Designing a nanobody against a Halieaceae cupin

This site poses a problem of mixed chemistry: exposed hydrophobic side chains lie among acidic groups and open backbone. A binder has to cover the oily parts while leaving the polar ones with partners or water. The target is a cupin from Halieaceae, possibly one domain of the full protein.

Target sequence: MRAFASSFDTNDIEWHHIKGEPGDAYNLDYEYSLLGYDLGAGKLDMMMRFRPGGGYCEPHSHIAATSIMILQGEQHLEEQLPDGGVKKIVRKAGEYALTGRDALPHLETGGPDGAVILLSLQTDTGILFEAFDPTFNKLFDFSIEDMVERWEGR

Starting nanobody: QVQLVESGGGSVQAGGSLRLSCVASGDTSRIKIYGWFRQAPGKEREGVAALFTQTDYAYYADSVKGRFTVSLDNAKNTVYLQMNSLKPEDTALYYCAAETPYGFSFLGASNYDYWGQGTQVTVSA

Here is the predicted structure of the unmutated complex.
């Protein structure tokens, strides 16, 4: 078990920036903060931040049981429907959601004022997310150990 | 710790073929992507092909699409680059690379932490 933060104050926690390359299909531009984890329990808590005028995170779907709380701004999702359609979802500050392995792949970004989102993840398989390319071909599974290594390796 | 060793380079006439190999060793279980890169004298290093280890999904630079094929033998931890219809402009030092990618620039060198020392490919007119 490890904890990296004891506060939700966005000015007092460590943020790591994920930024894409010029010419990418989507403007990848978001931040995340690993708050704590327990590998033996399959538990990981993190925050995501989308700046105003910022970009997207990588196309993904949730596998771990994920509690989502919108702390600031708005979460904007574009879910990919099996028939090729797109479902738009907006969650505002104060809203809660529980998502997991039945979730559809989606694009995710913040609203006009950005977003700060708390994610509390519980995995029984070690897998947190499935990752996709910009046309929603599956690329790989992303594990709790992958997230910890990304955070600790920067 | 991951070590990458390329082989299979050499000299070939234009229109010919070569197959490059890259053997990965060490802690390879968390590698999500292998990439092939090349650097010609006086030029910047450029991505050629990339292959995802779990899904066999592949990406190619436009300059090699249809001529080069990337593949993986997971049992041997060996990634291959089959290069057909070779042209003089394919002459370069070819590198194997590996990582867990950030973003969508799968042919971007900055997304790869592990690199081999390279194998030379020379294509004569």
């Amino acid at each position: 078990m490890r904890a990296f933060a004891s506060s939700f104050d966005t000015n007092d926690i460590e943020w790591h920036h994920i930024k894409g390359e010029p010419g990418d299909a989507y403007n990848l531009d978001y931040e995340y903060s690993l708050l704590g984890y327990d590998l033996g329990a399959g538990k990981l808590d993190m925050m995501m931040r989308f700046r105003p005028g910022g970009g997207y995170c990588e196309p993904h779907s949730h596998i771990a049981a994920t509690s989502i709380m919108i702390l600031q701004g708005e979460q904007h999702l574009e879910e990919q429907l099996p028939d090729g359609g797109v479902k738009k979802i907006v969650r505002k500050a104060g809203e809660y959601a529980l998502t997991g392995r039945d979730a559809l792949p989606h694009l995710e970004t913040g609203g006009p004022d950005g977003a700060v989102i708390l994610l509390s993840l519980q995995t029984d398989t070690g897998i947190l997310f499935e990752a996709f390319d910009p046309t929603f071909n599956k690329l790989f599974d992303f594990s709790i150990e992958d997230m910890v290594e990304r955070w600790e390796g920067r | 710790q991951v070590q990458l060793v390329e082989s299979g380079g050499g000299s070939v006439q234009a229109g010919g073929s070569l197959r490059l190999s890259c053997v990965a060793s060490g802690d390879t279980s968390r590698i999500k992507i292998y990439g092939w890169f090349r650097q010609a004298p006086g030029k910047e290093r450029e991505g050629v092909a990339a292959l995802f280890t779990q899904t066999d999904y592949a990406y190619y630079a436009d300059s090699v699409k249809g001529r080069f094929t990337v593949s993986l033998d997971n049992a041997k931890n060996t990634v291959y680059l089959q290069m057909n219809s070779l042209k003089p402009e394919d002459t370069a030092l070819y590198y194997c690379a590996a990582e867990t990618p950030y973003g969508f620039s799968f042919l971007g060198a900055s997304n790869y932490d592990y690199w081999g020392q390279g194998t030379q490919v020379t294509v004569s007119a």

All structures and outcomes here come from computer prediction, not measurement, and real binding may differ. Numbering runs sequentially along each chain, with no antibody scheme. Substitutions are always in the binder, and each variant is compared with the working design, the best so far, which at first is the starting nanobody.

1. Binder R30 in CDR1 forms a salt bridge with target E149, T55 in CDR2 hydrogen-bonds to the backbone of target L139, and S105 in CDR3 rests against target E21. After R30I+T55I+S105Q, does the binder hold the target more or less avidly? Prediction: apparently neither, so the working design stays. The new side chains still meet E149, L139 and E21, but the salt bridge and backbone bond are gone. Fresh packing of binder T100 against target F140 and F142 may compensate.

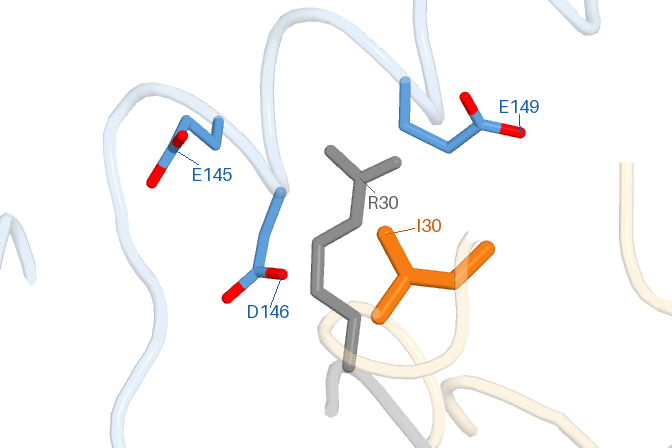
R30I near target E145, D146 and E149, with the old side chain gray, the new one orange and target residues blue. Only one of the repeated predictions is pictured each time, with dashes for its possible hydrogen bonds; some don't hold up in repeat predictions, and the text doesn't count them.

2. Binder Y102 in CDR3 lies against target I18 and R150. Does Y102W undermine what the working design does well? Prediction: no, it keeps pace, but is not adopted. Tryptophan meets the same two residues, suggesting that there is room for a larger ring but little reward for that alone.

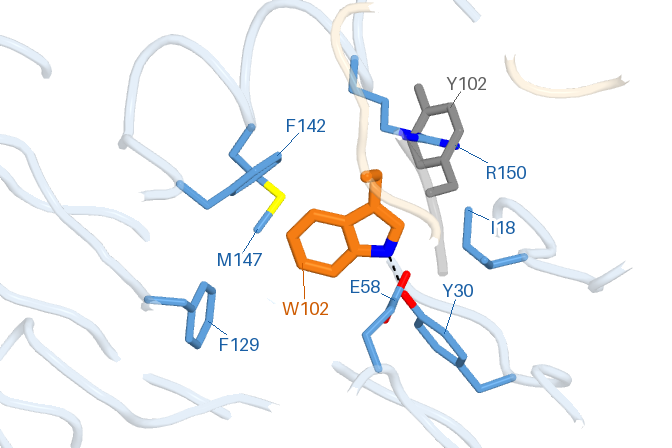
Y102W near target I18, F142 and R150, with the old binder laid onto the new pose.

3. Binder R30 pairs with target E149, F52 in CDR2 covers target L139 and F140, and F104 in CDR3 sits among target D24, Y26, L28, P59 and P134. Is R30K+F52K+F104Y neutral for binding? Prediction: no, it is highly detrimental and is dropped. No reliable complex emerges. A charge against two hydrophobic side chains makes F52K a natural suspect, though the three effects cannot be separated.

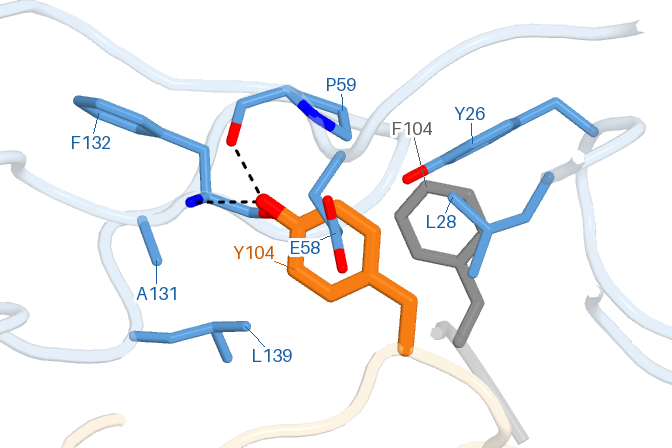
F104Y with target Y26, L28, E58 and P59.

4. Binder F52 covers target L139 and F140, Y102 meets target I18 and R150, and G103 in CDR3 grazes target L28 and E58. Is F52K+Y102E+G103N likely to strengthen binding? Prediction: no, it probably weakens it severely, and is discarded. Again the binder finds no convincing placement. Two aromatic rings have become charges, which plausibly spoils their packing. F52K recurs, but still has not been tested alone.

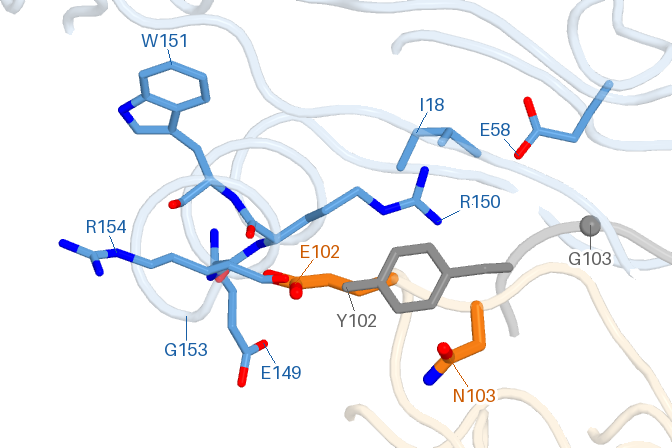
Y102E+G103N near target I18, E58 and R150, with the variant laid onto the earlier design's pose.

5. Binder Y59 in CDR2 lies against target D133 and hydrogen-bonds to it. Does Y59N make binding more or less avid? Prediction: less avid, it seems, so tyrosine stays. Asparagine makes no lasting contact, and binder T55 and Y57 lose their hydrogen bonds to target L139 and N137. Variant 1 lost the D133 bond without penalty, so the ring's reach and support for its neighbors may matter more than that bond.

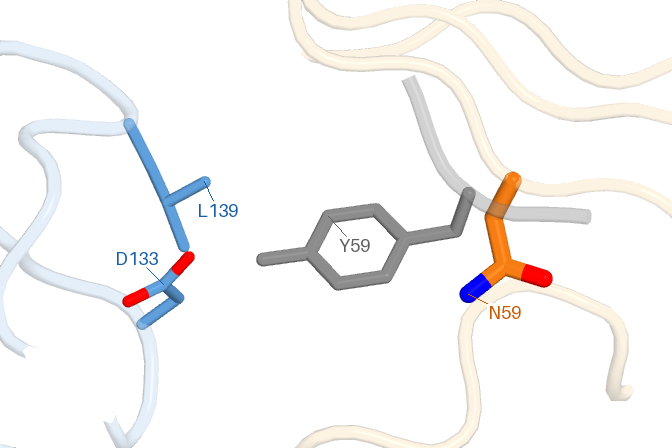
Y59N with target D133 and L139.

6. Binder Q54 in CDR2 leans on target F140 and hydrogen-bonds to the backbone of target D141. Does Q54N undermine the working design's hold? Prediction: yes, it does, and glutamine is retained. Asparagine loses both contacts, despite a new bond elsewhere between binder S105 and target D24. The amide is the same, so the likely cause is a side chain one carbon too short.

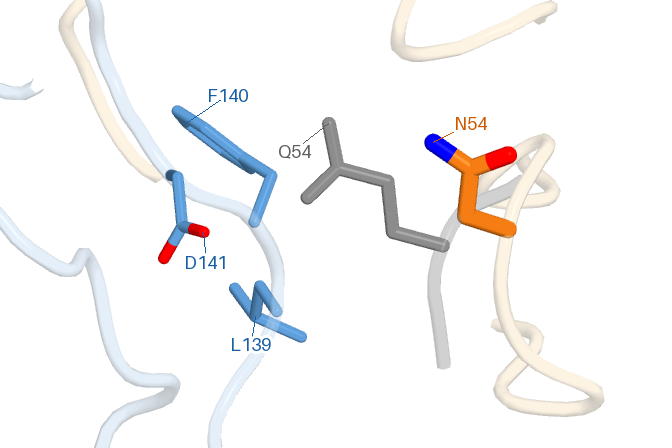
Q54N beside target L139, F140 and D141.

7. Binder K32 in CDR1 lies along target F140, hydrogen-bonds to the backbone of target D141 and forms a salt bridge with target D146. Is K32V a neutral change? Prediction: no, it harms binding and is rejected. Valine keeps only the F140 contact, and binder F104 slips from target D24 and P134. Lysine seems to suit this spot because its hydrocarbon stem packs while its charged tip reaches polar partners.

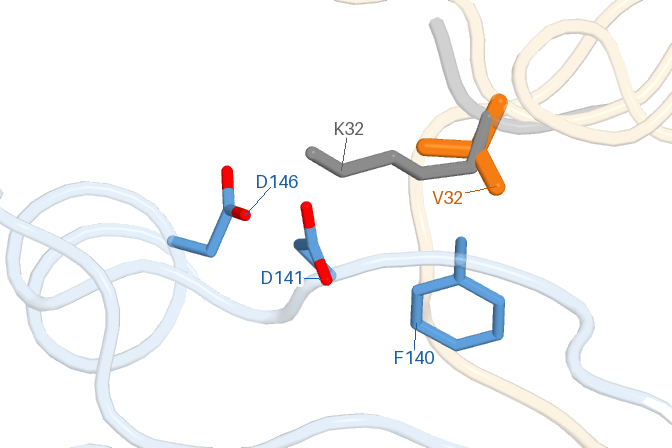
K32V with target F140, D141 and D146.

8. Binder T55 nestles against target K138 and L139, bonding to the latter's backbone. Is T55D likely to strengthen binding? Prediction: no, it probably weakens it greatly, so threonine remains. The model gives no dependable pose. Isoleucine was tolerated in variant 1 without the hydrogen bond, which points to the charge: a carboxylate would be costly to bury against leucine and could not donate a bond to a backbone carbonyl.

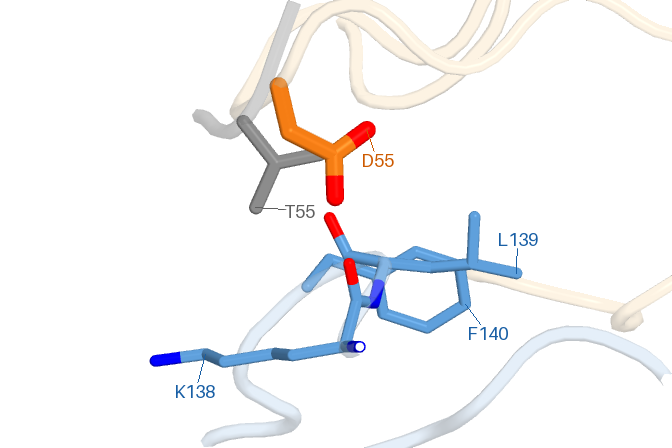
T55D beside target K138, L139 and F140.

9. Binder S105 rests against target E21. With S105I, is the target bound more or less avidly? Prediction: binding looks unchanged, and serine stays. The pose shifts, placing isoleucine against target G20 and D24. Binder K32 loses its F140 and D141 contacts, while Y57 takes over from Y59 in bonding to target D133. Gains and losses appear to cancel.

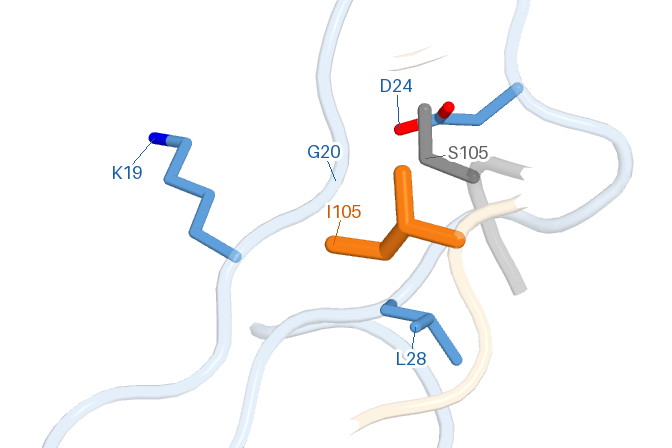
S105I near target K19, G20, D24 and L28, with the old binder laid onto the new pose.

10. Binder F52 covers target L139 and F140. Does F52Y undermine that fit? Prediction: no, it holds level, without replacing the working design. Tyrosine keeps both contacts, presumably because the ring does the packing. Elsewhere, binder P101 moves from target F140 toward D146 and E149, and binder Y102 gains a bond to target E58.

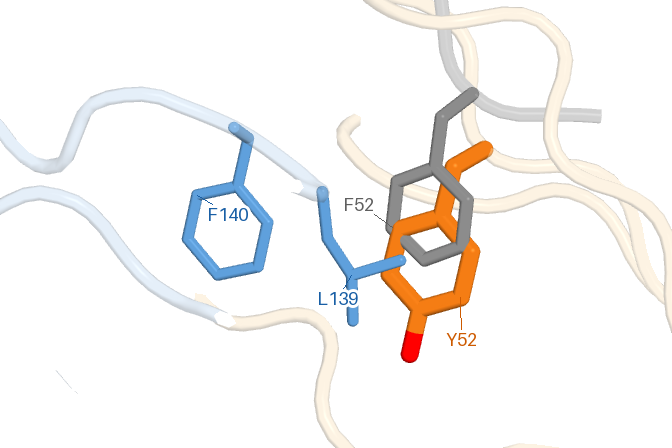
F52Y with target L139 and F140.

11. Binder F52 spans target L139 and F140, while in CDR3, T100 brushes target F142 and R150, and F106 presses on L139. Is F52M+T100S+F106Y neutral for binding? Prediction: no, it is detrimental and is set aside. Methionine reaches only L139, serine makes no stable contact, and tyrosine adds target D133. Losing the F140 contact would fit a preference for a ring at 52, but the other substitutions may share the blame.

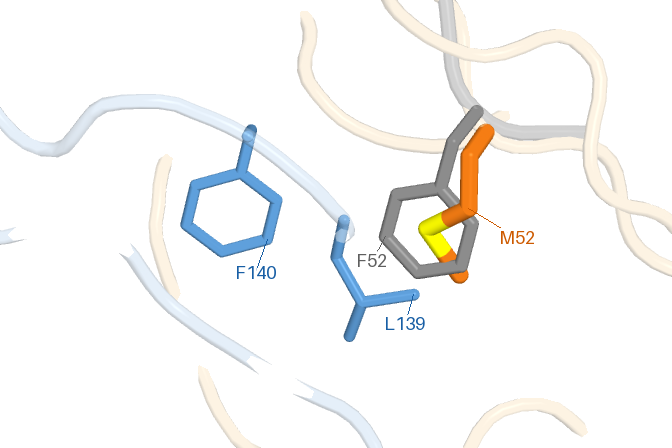
F52M with target L139 and F140.

12. Binder Y57 in CDR2 hydrogen-bonds to target N137 and touches L139, T100 skims target F142 and R150, and Y102 meets target I18 and R150. Is Y57V+T100N+Y102W likely to strengthen binding? Prediction: yes, likely, and this becomes the working design. Valine keeps only L139, and asparagine lightly touches target D146 and E149. Tryptophan now also reaches target F142 and M147, and binder F106 gains target D133. Since Y102W alone was neutral, its companions may help the ring settle against more hydrophobic surface.

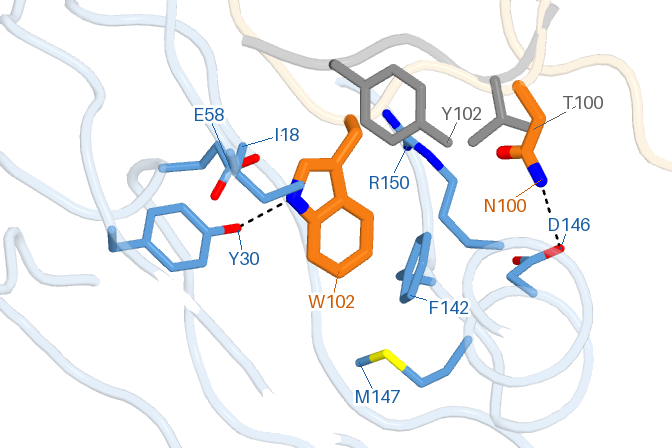
Y102W+T100N with target I18, F142, D146, M147 and R150.

13. Binder R30 now forms salt bridges with target E145, D146 and E149, N100 brushes the last two, and G103 grazes target L28 and E58. After R30K+N100K+G103L, is binding more or less avid? Prediction: apparently neither, and none is carried forward. Both lysines pair with E149, while leucine makes only glancing contacts. The added salt bridge at 100 may simply offset those lost at 30.

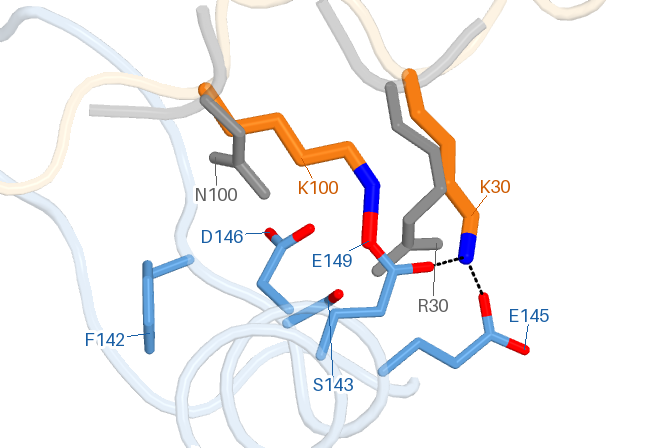
R30K+N100K near target E145, D146 and E149.

14. Binder N111 in CDR3 only just reaches target E21. Does N111Y undermine the working design? Prediction: no, it does about as well, and asparagine stays. Tyrosine is equally marginal against E21, and binder F106 loses its D133 contact. This position probably lies too near the rim for a ring to help.

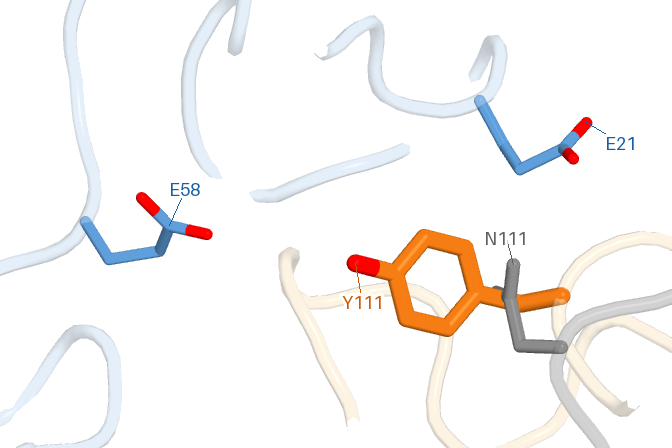
N111Y with target E21 and E58.

15. In the working design, binder F104 makes only faint contact with target L28, E58 and F132. Is F104L a neutral change? Prediction: no, it benefits binding and joins the working design. Leucine settles against target D24 and Y26, partners that phenylalanine had at the start. A smaller, more flexible hydrophobic side chain may fit better now that the neighboring loop residues have changed.

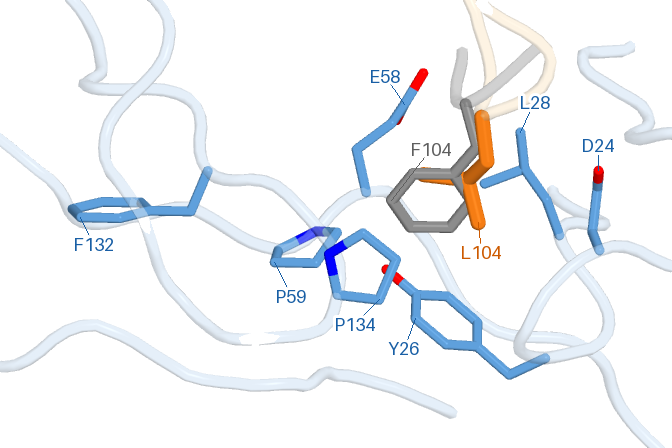
F104L among target D24, Y26, L28 and P134.

16. Binder T53 in CDR2 has no regular contact with the target. Is T53P likely to strengthen binding? Prediction: yes, likely, and proline is carried forward. It makes no steady contact either, so contacts do not explain the gain. Proline restricts the backbone and might hold the flanking F52 and Q54 in a useful shape.

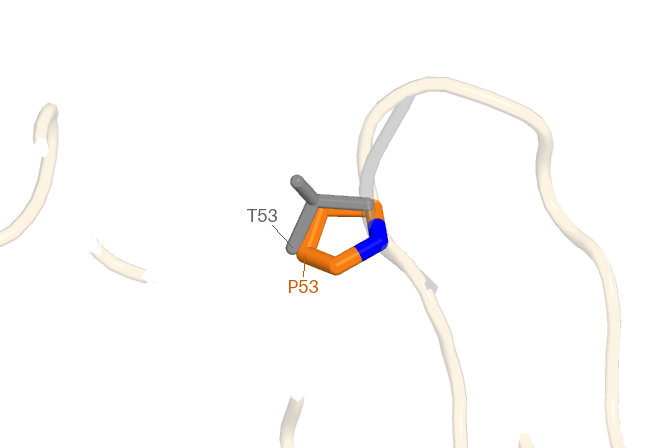
T53P, with no target residue close enough to be drawn.

17. Binder A58 in CDR2 does not engage the target. Does A58T make binding more or less avid? Prediction: it looks unchanged, so alanine remains. Threonine also stays clear of the target, which may explain the indifference. A new bond from the backbone of binder G103 to target E58 brings no evident advantage.

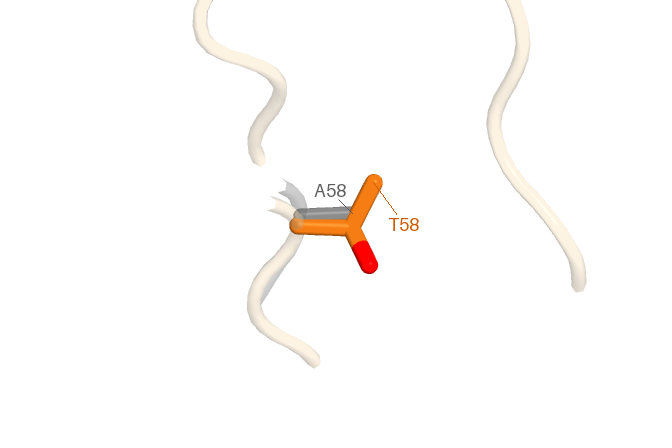
A58T, with no target residue near enough to show.

18. Binder D56 in CDR2 has no steady target partner. Does D56G undermine the working design's hold? Prediction: no, it keeps pace, and aspartate stays. Glycine has no partner either. Unlike at neighboring 55, an acid seems harmless here, probably because it lies outside the contact surface.

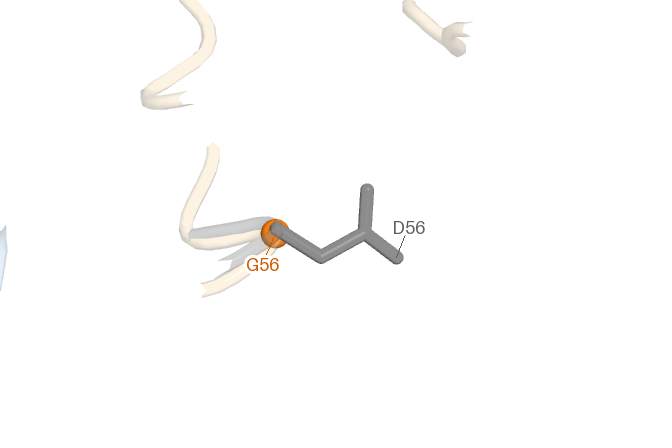
D56G, with no target residue within drawing range.

The best design overall carries T53P+Y57V+T100N+Y102W+F104L. It is predicted to bind far better than the starting nanobody, with a confidently modelled interface.

Final nanobody: QVQLVESGGGSVQAGGSLRLSCVASGDTSRIKIYGWFRQAPGKEREGVAALFPQTDVAYYADSVKGRFTVSLDNAKNTVYLQMNSLKPEDTALYYCAAENPWGLSFLGASNYDYWGQGTQVTVSA

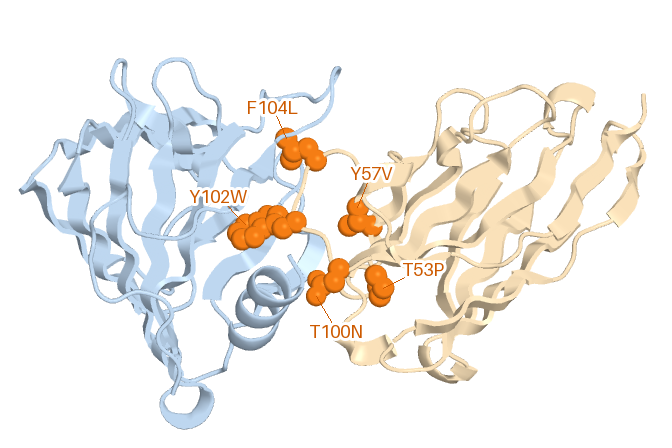
The final complex, with the target pale blue, the binder pale orange and side chains that differ from the start as orange spheres.

What does this target want from a binder? The predictions favor hydrophobic cover for its L139 and F140, with an aromatic ring at binder 52, supported by V57 and F106. Around that patch they favor side chains with reach: binder K32 for target D146, Q54 for the backbone of target D141, and Y59 for target D133. Position 55 is best left uncharged, and proline is favored at 53.

In CDR3, the predictions favor tryptophan at 102 in combination with V57 and N100. In the final model it lies against target E58, H60, F129 and F142, while its backbone bonds to target R150. Leucine at 104 suits the surface formed by target D24, Y26, L28 and P134. Binder positions 30, 56, 58, 105 and 111 appear more forgiving. The predictions argue against shortening K32, Q54 or Y59, against an acid at 55 and, less certainly because they were tested only in combinations, against charges at 52 or 102.